# Reviewing a nanobody against a homeobox-leucine zipper protein

The surface covered by this nanobody lay on a homeobox-leucine zipper protein from malvids. It combined a lysine-rich N-terminal strand, which ran alongside the binder's CDR3, with a helical face contacted by all three CDRs.

Target sequence: MEKKKRLTSEQLDSLESSFQEEIKLDPDRKMKLARELGLQPRQVAVWFQNRRARWKAKQLERLYDSLKLEFDAVSREKQKLQDEVS

Starting nanobody: QVQLVESGGGLAKPGGSLRLSCVATGTILGLNVMGWYRQAPGKDRELVAEIESFGDTNYADSVKGRFTISRDDAKNAVYLQMSDLKSEDTAVYYCNILVLDLSDPSGDLYDYWGQGTRVTVSS

Computed backbone of the complex, before any changes:
């Protein structure tokens, strides 16, 4: 049987603040957060898993953007040098 | 719609072993925590073991060193290997999957439970 639960704004703000301090969720931190927020430890765990996945996706996007800028700069310099030789 | 089907329960003697299986039907979208809970007569349901999508596990103190949880994501399955069984392990064992809704990363949790499989440990 499926049950749906929505996290409150206070719970979400606390989880986000905790993630910003440290993205890894060790067992002691998980239990502490669960008690403080009135959540089950597995609810904290699944939230952190999702948040870390989004964090990793954003880091990959930033890396791609950085590499694209570098590639464009190298490509312009290569074209400039080719034009000077011809 | 996700449905959980447990199997592998039954009668065991003290010191024996059983392997519980739980297979989810339907599509599970998102990272999740899979687990086994148990409820003995006259007691509240309690955590036995849980495993996160990336493999981290957690065990109740009463089963550490005797039980092992594992998952097979290709089959949407979670398993509980129970060894060195004791009479205190007698209970109905429930499979659980907790999923965060990918369409709304701020909040919706879906909590799926199986119907339970009975484990009886007696001399």
């Amino acid at each position: 049987m499926e049950k749906k639960k929505r996290l409150t704004s206070e719970q979400l703000d606390s989880l986000e603040s905790s993630f910003q301090e440290e993205i890894k969720l060790d067992p002691d931190r998980k239990m502490k957060l669960a008690r403080e927020l009135g959540l089950q430890p597995r609810q904290v765990a699944v939230w952190f898993q999702n948040r870390r996945a989004r964090w990793k996706a954003k880091q990959l996007e930033r890396l791609y953007d950085s590499l694209k800028l570098e590639f464009d700069a190298v490509s312009r310099e290569k074209q400039k040098l080719q034009d000077e030789v011809s | 719609q996700v449905q959980l089907v447990e199997s592998g329960g039954g009668l065991a003697k003290p010191g024996g072993s059983l392997r519980l299986s739980c297979v989810a039907t339907g599509t599970i979208l998102g990272l999740n925590v899979m687990g086994w809970y148990r409820q003995a007569p006259g007691k509240d349901r309690e955590l036995v073991a849980e495993i996160e999508s990336f493999g981290d596990t957690n065990y109740a103190d009463s089963v550490k060193g005797r039980f092992t949880i594992s998952r097979d994501d290709a089959k949407n399955a979670v398993y509980l290997q129970m060894s060195d069984l004791k009479s205190e392990d007698t209970a109905v064992y429930y499979c659980n999957i907790l999923v965060l809704d990918l369409s709304d990363p701020s909040g919706d949790l879906y909590d799926y439970w199986g119907q339970g499989t009975r484990v009886t440990v007696s001399s």

The structures and binding effects described here may be plausible, but all were computed and none measured. Each round edited the incumbent, the best design up to that point, and was compared with it. Edits always refer to the binder, and numbering is sequential along each chain.

## Round 1: V33I + L100F

Val33 in CDR1 rested against target Ala45 and Val46, and Leu100 in CDR3 against target Val46 and Asn50. Computed binding was essentially unchanged, so the starting design stayed. Ile33 additionally reached target Arg42 and Phe100 reached Trp47, while binder Glu50 lost its salt bridge to target Lys30. The helical face seemed to accommodate larger hydrophobic groups without a net benefit.

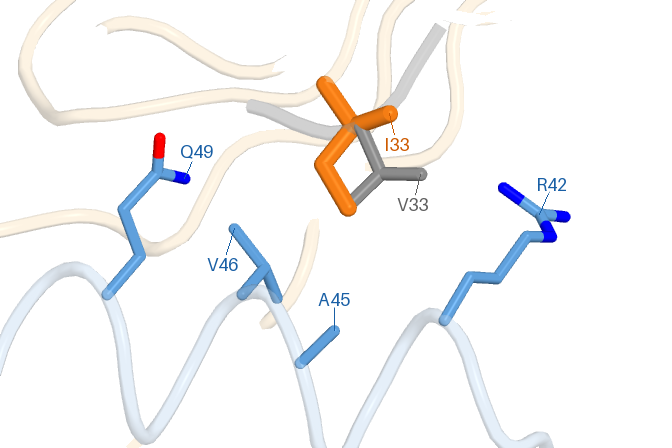
V33I near target Arg42, Ala45 and Val46, with the old side chain gray, the new one orange and target residues blue. Dashes in these pictures mark polar contacts in a single prediction; the text follows the consensus of the predictions, so the two can differ.

## Round 2: V33Y + L100E

The same two residues, both touching target Val46, became tyrosine and glutamate. The variant ranked lower and was dropped. It could not be placed reliably, but tyrosine may have crowded the helix, or glutamate may have been a poor partner for a nonpolar patch.

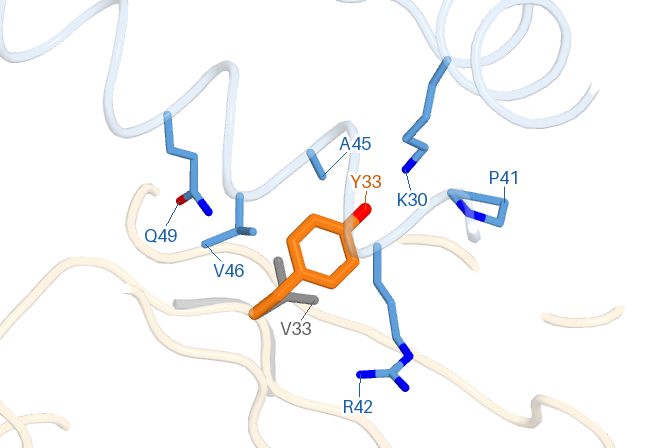
V33Y laid onto the earlier design's pose, near target Ala45, Val46 and Gln49.

## Round 3: D108S + D111N

In CDR3, Asp108 formed salt bridges with target Lys4 and Arg6. Asp111 formed one with target Arg42 and made a backbone hydrogen bond to Lys3. Neutralizing both brought a predicted loss, and the incumbent stood. The binding geometry was uncertain. Removing negative charge beside a basic surface was a plausible cause, though either edit could have been responsible.

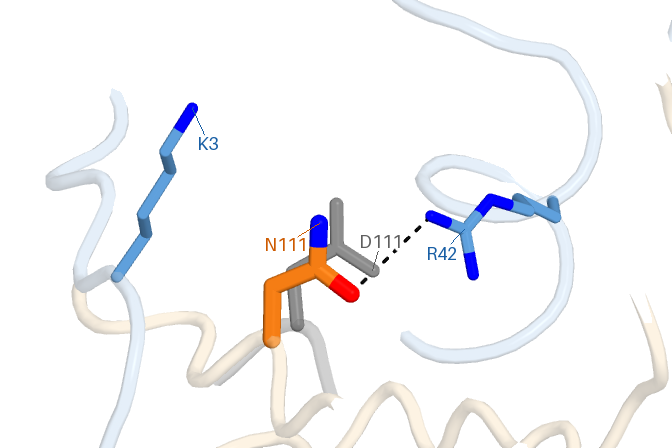
D111N beside target Lys3 and Arg42.

## Round 4: E52R + Y110R

Glu52 in CDR2 touched target Gln49, and Tyr110 in CDR3 lay across target Glu2 and Lys4. Computed binding went down sharply, and neither arginine was kept. No dependable model of the complex emerged. Repulsion seemed likely, since the edits added positive charge facing a target rich in lysine and arginine.

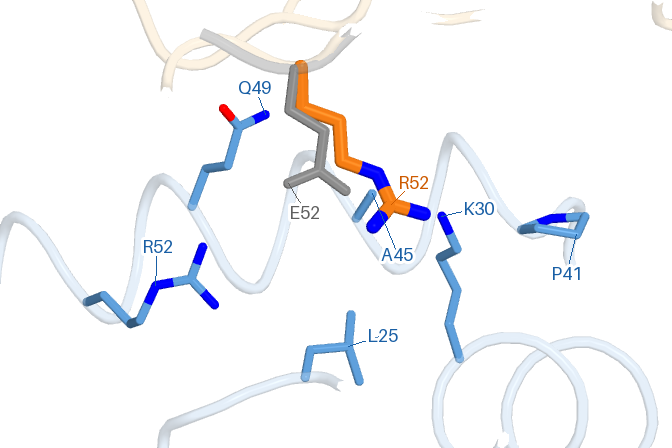
E52R laid onto the earlier design's pose, near target Lys30, Gln49 and Arg52.

## Round 5: L100F + D111G

Leu100 contacted target Val46 and Asn50, while Asp111 held target Lys3 by its backbone and Arg42 by its charge. The pair was predicted to destabilize the complex and was set aside. Its pose was unresolved. Because L100F had been tolerated in round 1, suspicion fell on glycine, which removes the carboxylate and makes a strand more flexible.

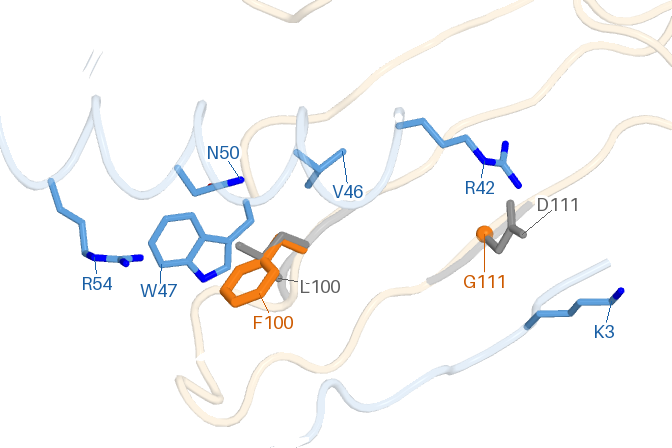
L100F + D111G with target Lys3, Arg42, Val46, Trp47 and Asn50.

## Round 6: L100H + Y112L

Leu100 sat on the target helix at Val46 and Asn50, and Tyr112, at the end of CDR3, met target Glu2. This combination ranked below the incumbent and went no further. With no trustworthy pose, the cause stayed open: histidine is more polar than leucine, and leucine offers less surface than tyrosine.

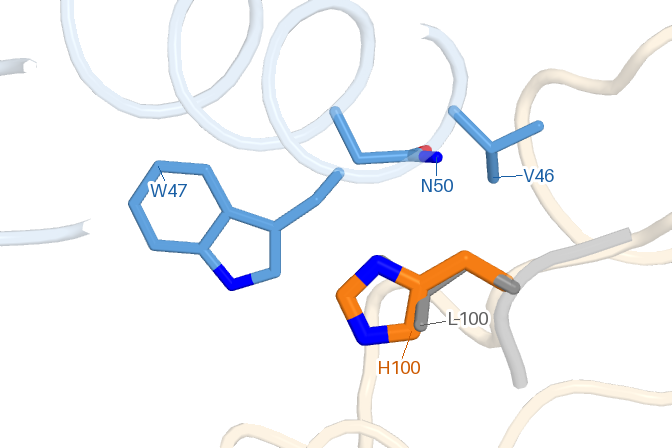
L100H beside target Val46, Trp47 and Asn50.

## Round 7: S106F + Y110T

Ser106 in CDR3 only grazed target Leu7 and Leu12, while Tyr110 covered target Glu2 and Lys4. The result was a predicted gain, and this variant became the incumbent.

Thr110 kept the tyrosine's partners, and Phe106 made only light contact with target Arg6, Leu7 and Leu12. Binder Leu31 gained a backbone hydrogen bond to target Asn50, but the salt bridges from binder Glu50 to Lys30 and binder Asp108 to Lys4 disappeared. These contacts did not explain the gain. Threonine's preference for strands may have helped, though neither edit was tested alone.

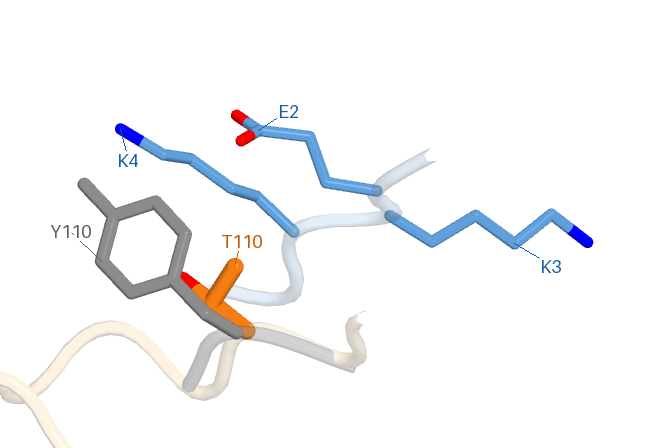
Y110T alongside target Glu2, Lys3 and Lys4.

## Round 8: F54W + F106M

Phe54 in CDR2 now just brushed target Gln49, and Phe106 lay loosely by target Arg6, Leu7 and Leu12. The edits were predicted to be tolerated but no better, leaving the incumbent in place. Trp54 settled against target Arg52, and Met106 against Arg6 and Leu12. Closer contact at these apparently peripheral positions was not enough to improve the ranking.

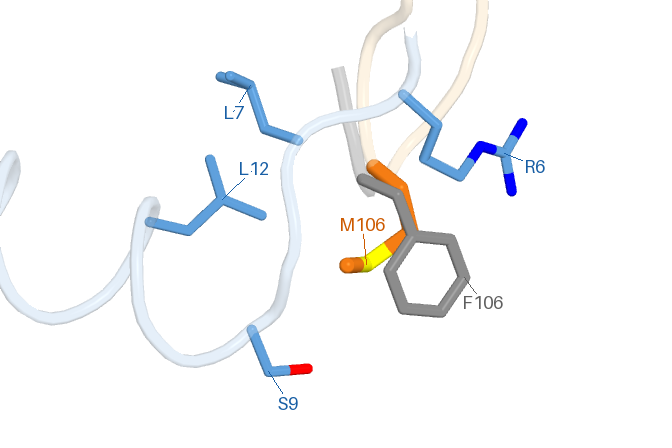
F106M near target Arg6, Leu7, Ser9 and Leu12.

## Round 9: L98K + D111P

Leu98 in CDR3 nestled among target Arg42, Gln43 and Val46, and Asp111 bonded to target Lys3 and Arg42. A large predicted loss ruled out the pair. The pose could not be established, but both edits had chemical liabilities. Lysine would put positive charge beside Arg42, and proline lacks both the carboxylate and the backbone NH used in strand pairing.

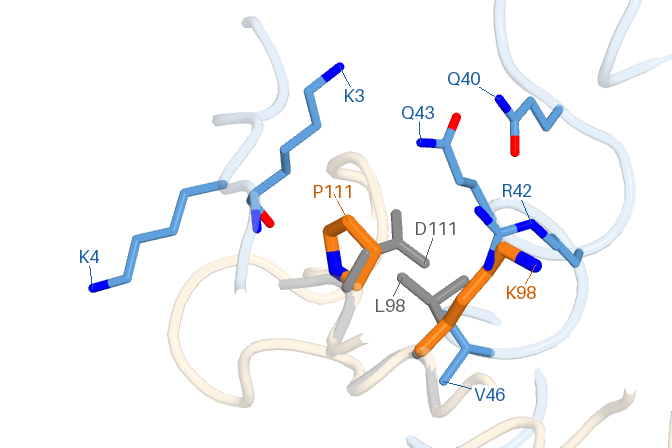
L98K + D111P laid onto the earlier design's pose, with target Lys3, Arg42, Gln43 and Val46.

## Round 10: L98F + D108T

Leu98 occupied the site formed by target Arg42, Gln43 and Val46, and Asp108 retained its salt bridge to target Arg6. Computed binding went down, so the incumbent remained. Placement was again uncertain. The aromatic ring may have been too bulky for the site, although its effect could not be separated from that of the threonine.

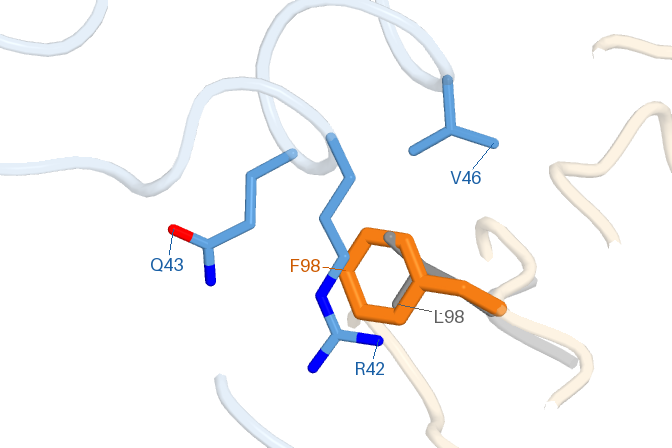
L98F among target Arg42, Gln43 and Val46.

## Round 11: E52T

In the incumbent, Glu52 formed a salt bridge with target Lys30. This single edit was predicted to be damaging and was discarded. Thr52 touched target Gln49, binder Glu50 took over the bridge to Lys30, and binder Leu31 lost its hydrogen bond to target Asn50. Since Lys30 still had a partner, the cost may have come from reduced negative charge near a basic region.

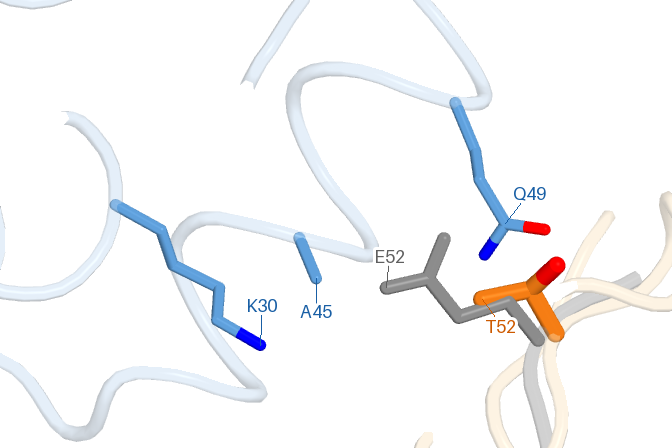
E52T with target Lys30, Ala45 and Gln49.

## Round 12: V33I + L98I

Val33 touched target Val46, which Leu98 also contacted along with Arg42 and Gln43. The double isoleucine variant ranked higher and took over as incumbent.

Ile33 extended to target Ala45, Ile98 kept the leucine's partners, and framework Trp113 came against target Arg42. The bridge to target Lys30 passed from binder Glu52 to Glu50, while hydrogen bonds from binder Leu31 to Asn50 and binder Asn96 to Arg42 were lost. A snugger fit around target Val46 was a reasonable inference, with the credit belonging to the pair.

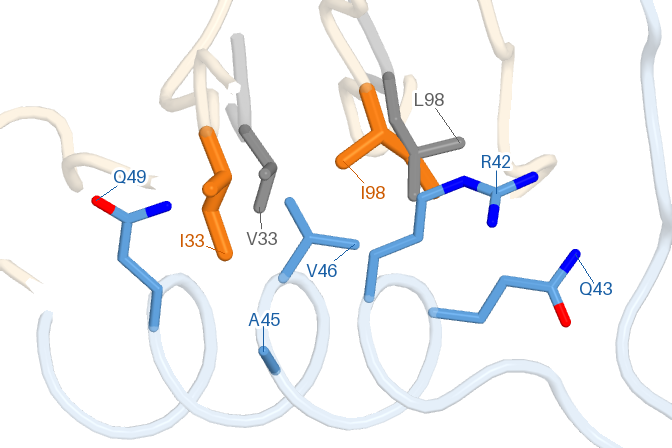
V33I + L98I around target Arg42, Gln43, Ala45 and Val46.

## Round 13: L109Y + T110D

Leu109 in CDR3 made a backbone hydrogen bond to target Lys5 and leaned on Leu7 and Gln43. Thr110 touched target Glu2 and Lys4. The edits were predicted to destabilize the complex and were not retained.

Tyr109 added contact with target Val46 and a hydrogen bond to the Gln43 backbone, but the bond to Lys5 vanished and Asp110 found no steady partner. Binder Asp111, Tyr112 and Trp113 lost their hold on target Lys3, Glu2 and Met1, respectively. The strands appeared to separate, perhaps because tyrosine displaced them or aspartate suited them poorly.

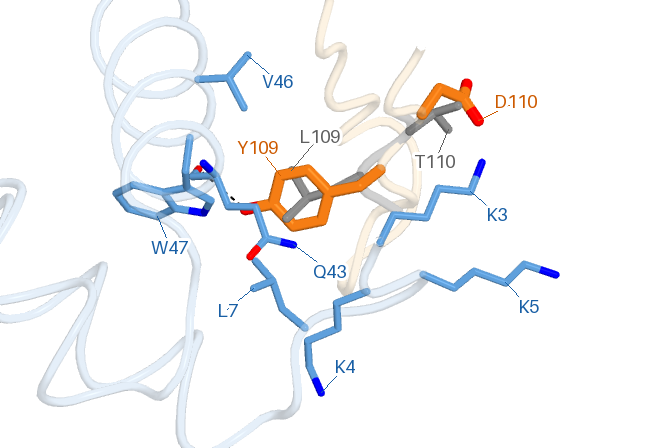
L109Y + T110D with target Lys4, Lys5, Leu7, Gln43 and Val46.

## Round 14: D108V

Asp108 was salt-bridged to target Arg6. With valine in its place, computed binding went up, and the edit was carried forward.

Val108 lay against target Lys4 and Arg6. Binder Asp104 gained contact with Arg6, Phe106 reached target Ser9, and Gly107 regained a backbone hydrogen bond to target Leu7. Valine favors strands and can cover the aliphatic stems of lysine and arginine, which probably outweighed the lost charge. This suggested that the losses in rounds 3 and 10 need not have come from removing Asp108.

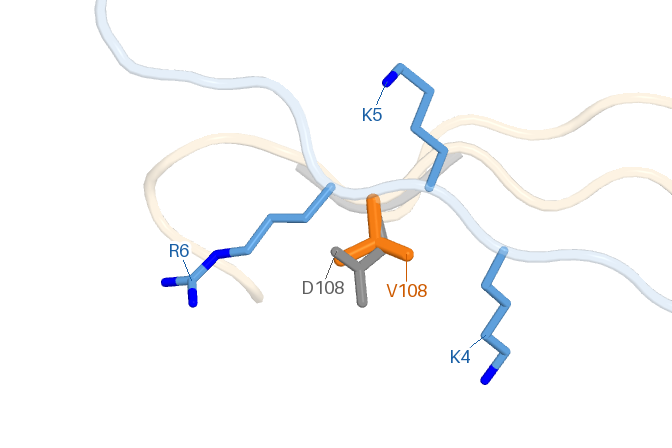
D108V alongside target Lys4, Lys5 and Arg6.

## Round 15: L100G + G107L

Leu100 now contacted target Val46, Trp47 and Asn50, and Gly107 was hydrogen-bonded to the backbone of target Leu7. The variant ranked far lower, and the incumbent was kept.

Gly100 scarcely reached the helix. Leu107 preserved the backbone bond and met target Trp47, but binder Asp104 and Val108 lost packing with target Arg6, as did Phe106 with Ser9. Uncovering the helix, distorting the loop, or both could have caused the drop.

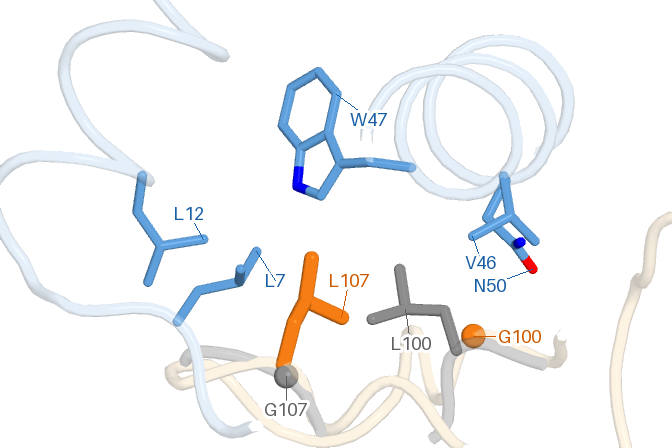
L100G + G107L near target Leu7, Val46, Trp47 and Asn50.

## Round 16: E52D + V108T

Glu52 now paired with target Arg52, and Val108 covered target Lys4 and Arg6. Computed binding held level, so the incumbent stayed.

Binder Asp52 and Phe54 touched target Gln49. Thr108 kept contact with target Lys4, but neither it nor binder Asp104 remained packed against Arg6. Aspartate preserved the charge and threonine the branched shape, which may explain the tolerance despite the lost salt bridge.

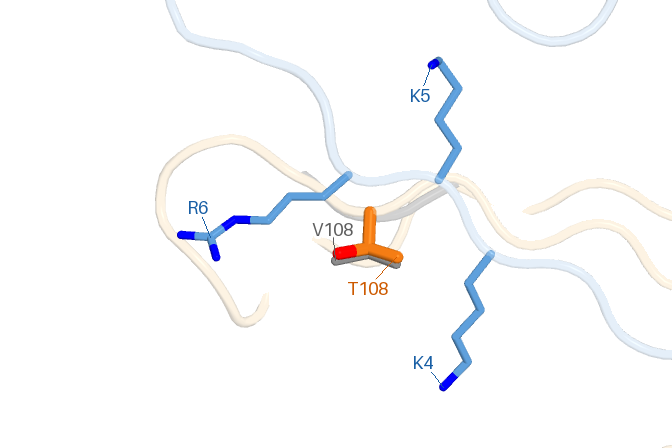
V108T alongside target Lys4, Lys5 and Arg6.

## The final design

The best design came from round 14 and carried V33I + L98I + S106F + D108V + Y110T. It ranked far higher than the start, with a confidently predicted interface.

Final nanobody: QVQLVESGGGLAKPGGSLRLSCVATGTILGLNIMGWYRQAPGKDRELVAEIESFGDTNYADSVKGRFTISRDDAKNAVYLQMSDLKSEDTAVYYCNIIVLDLSDPFGVLTDYWGQGTRVTVSS

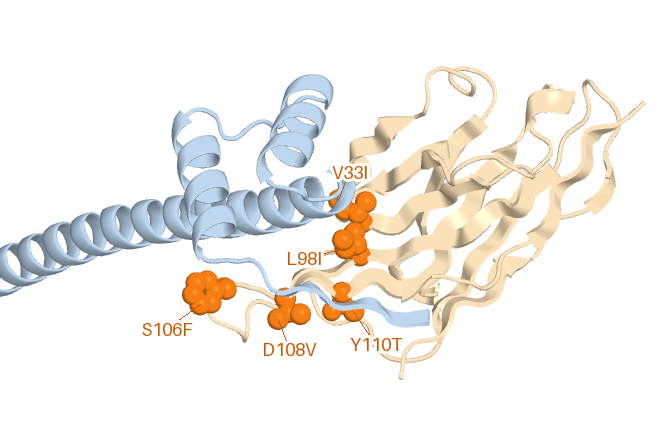
The final complex, with the target pale blue, the binder pale orange and side chains that differ from the start as orange spheres.

## What the predictions favor

The predictions favored a CDR3 paired with the target's N-terminal segment, with backbone bonds from binder Gly107, Leu109, Asp111 and Trp113 to target Leu7, Lys5, Lys3 and Met1. Small beta-branched side chains suited this stretch: valine at 108, with the clearest single-edit evidence, and threonine at 110. Position 106 accepted phenylalanine or methionine.

On the helix, they favored medium-sized aliphatic residues around target Val46, namely isoleucine at binder positions 33 and 98 and leucine at 100, where phenylalanine was also tolerated. Acidic residues appeared useful at binder position 52, near target Lys30 and Arg52, and at 111, opposite Arg42.

The changes to avoid were added positive charge, any tested replacement of Asp111, bulky rings at 33, 98 or 109, and polar residues or glycine at 100. Those cautions came from paired edits, so each remained provisional.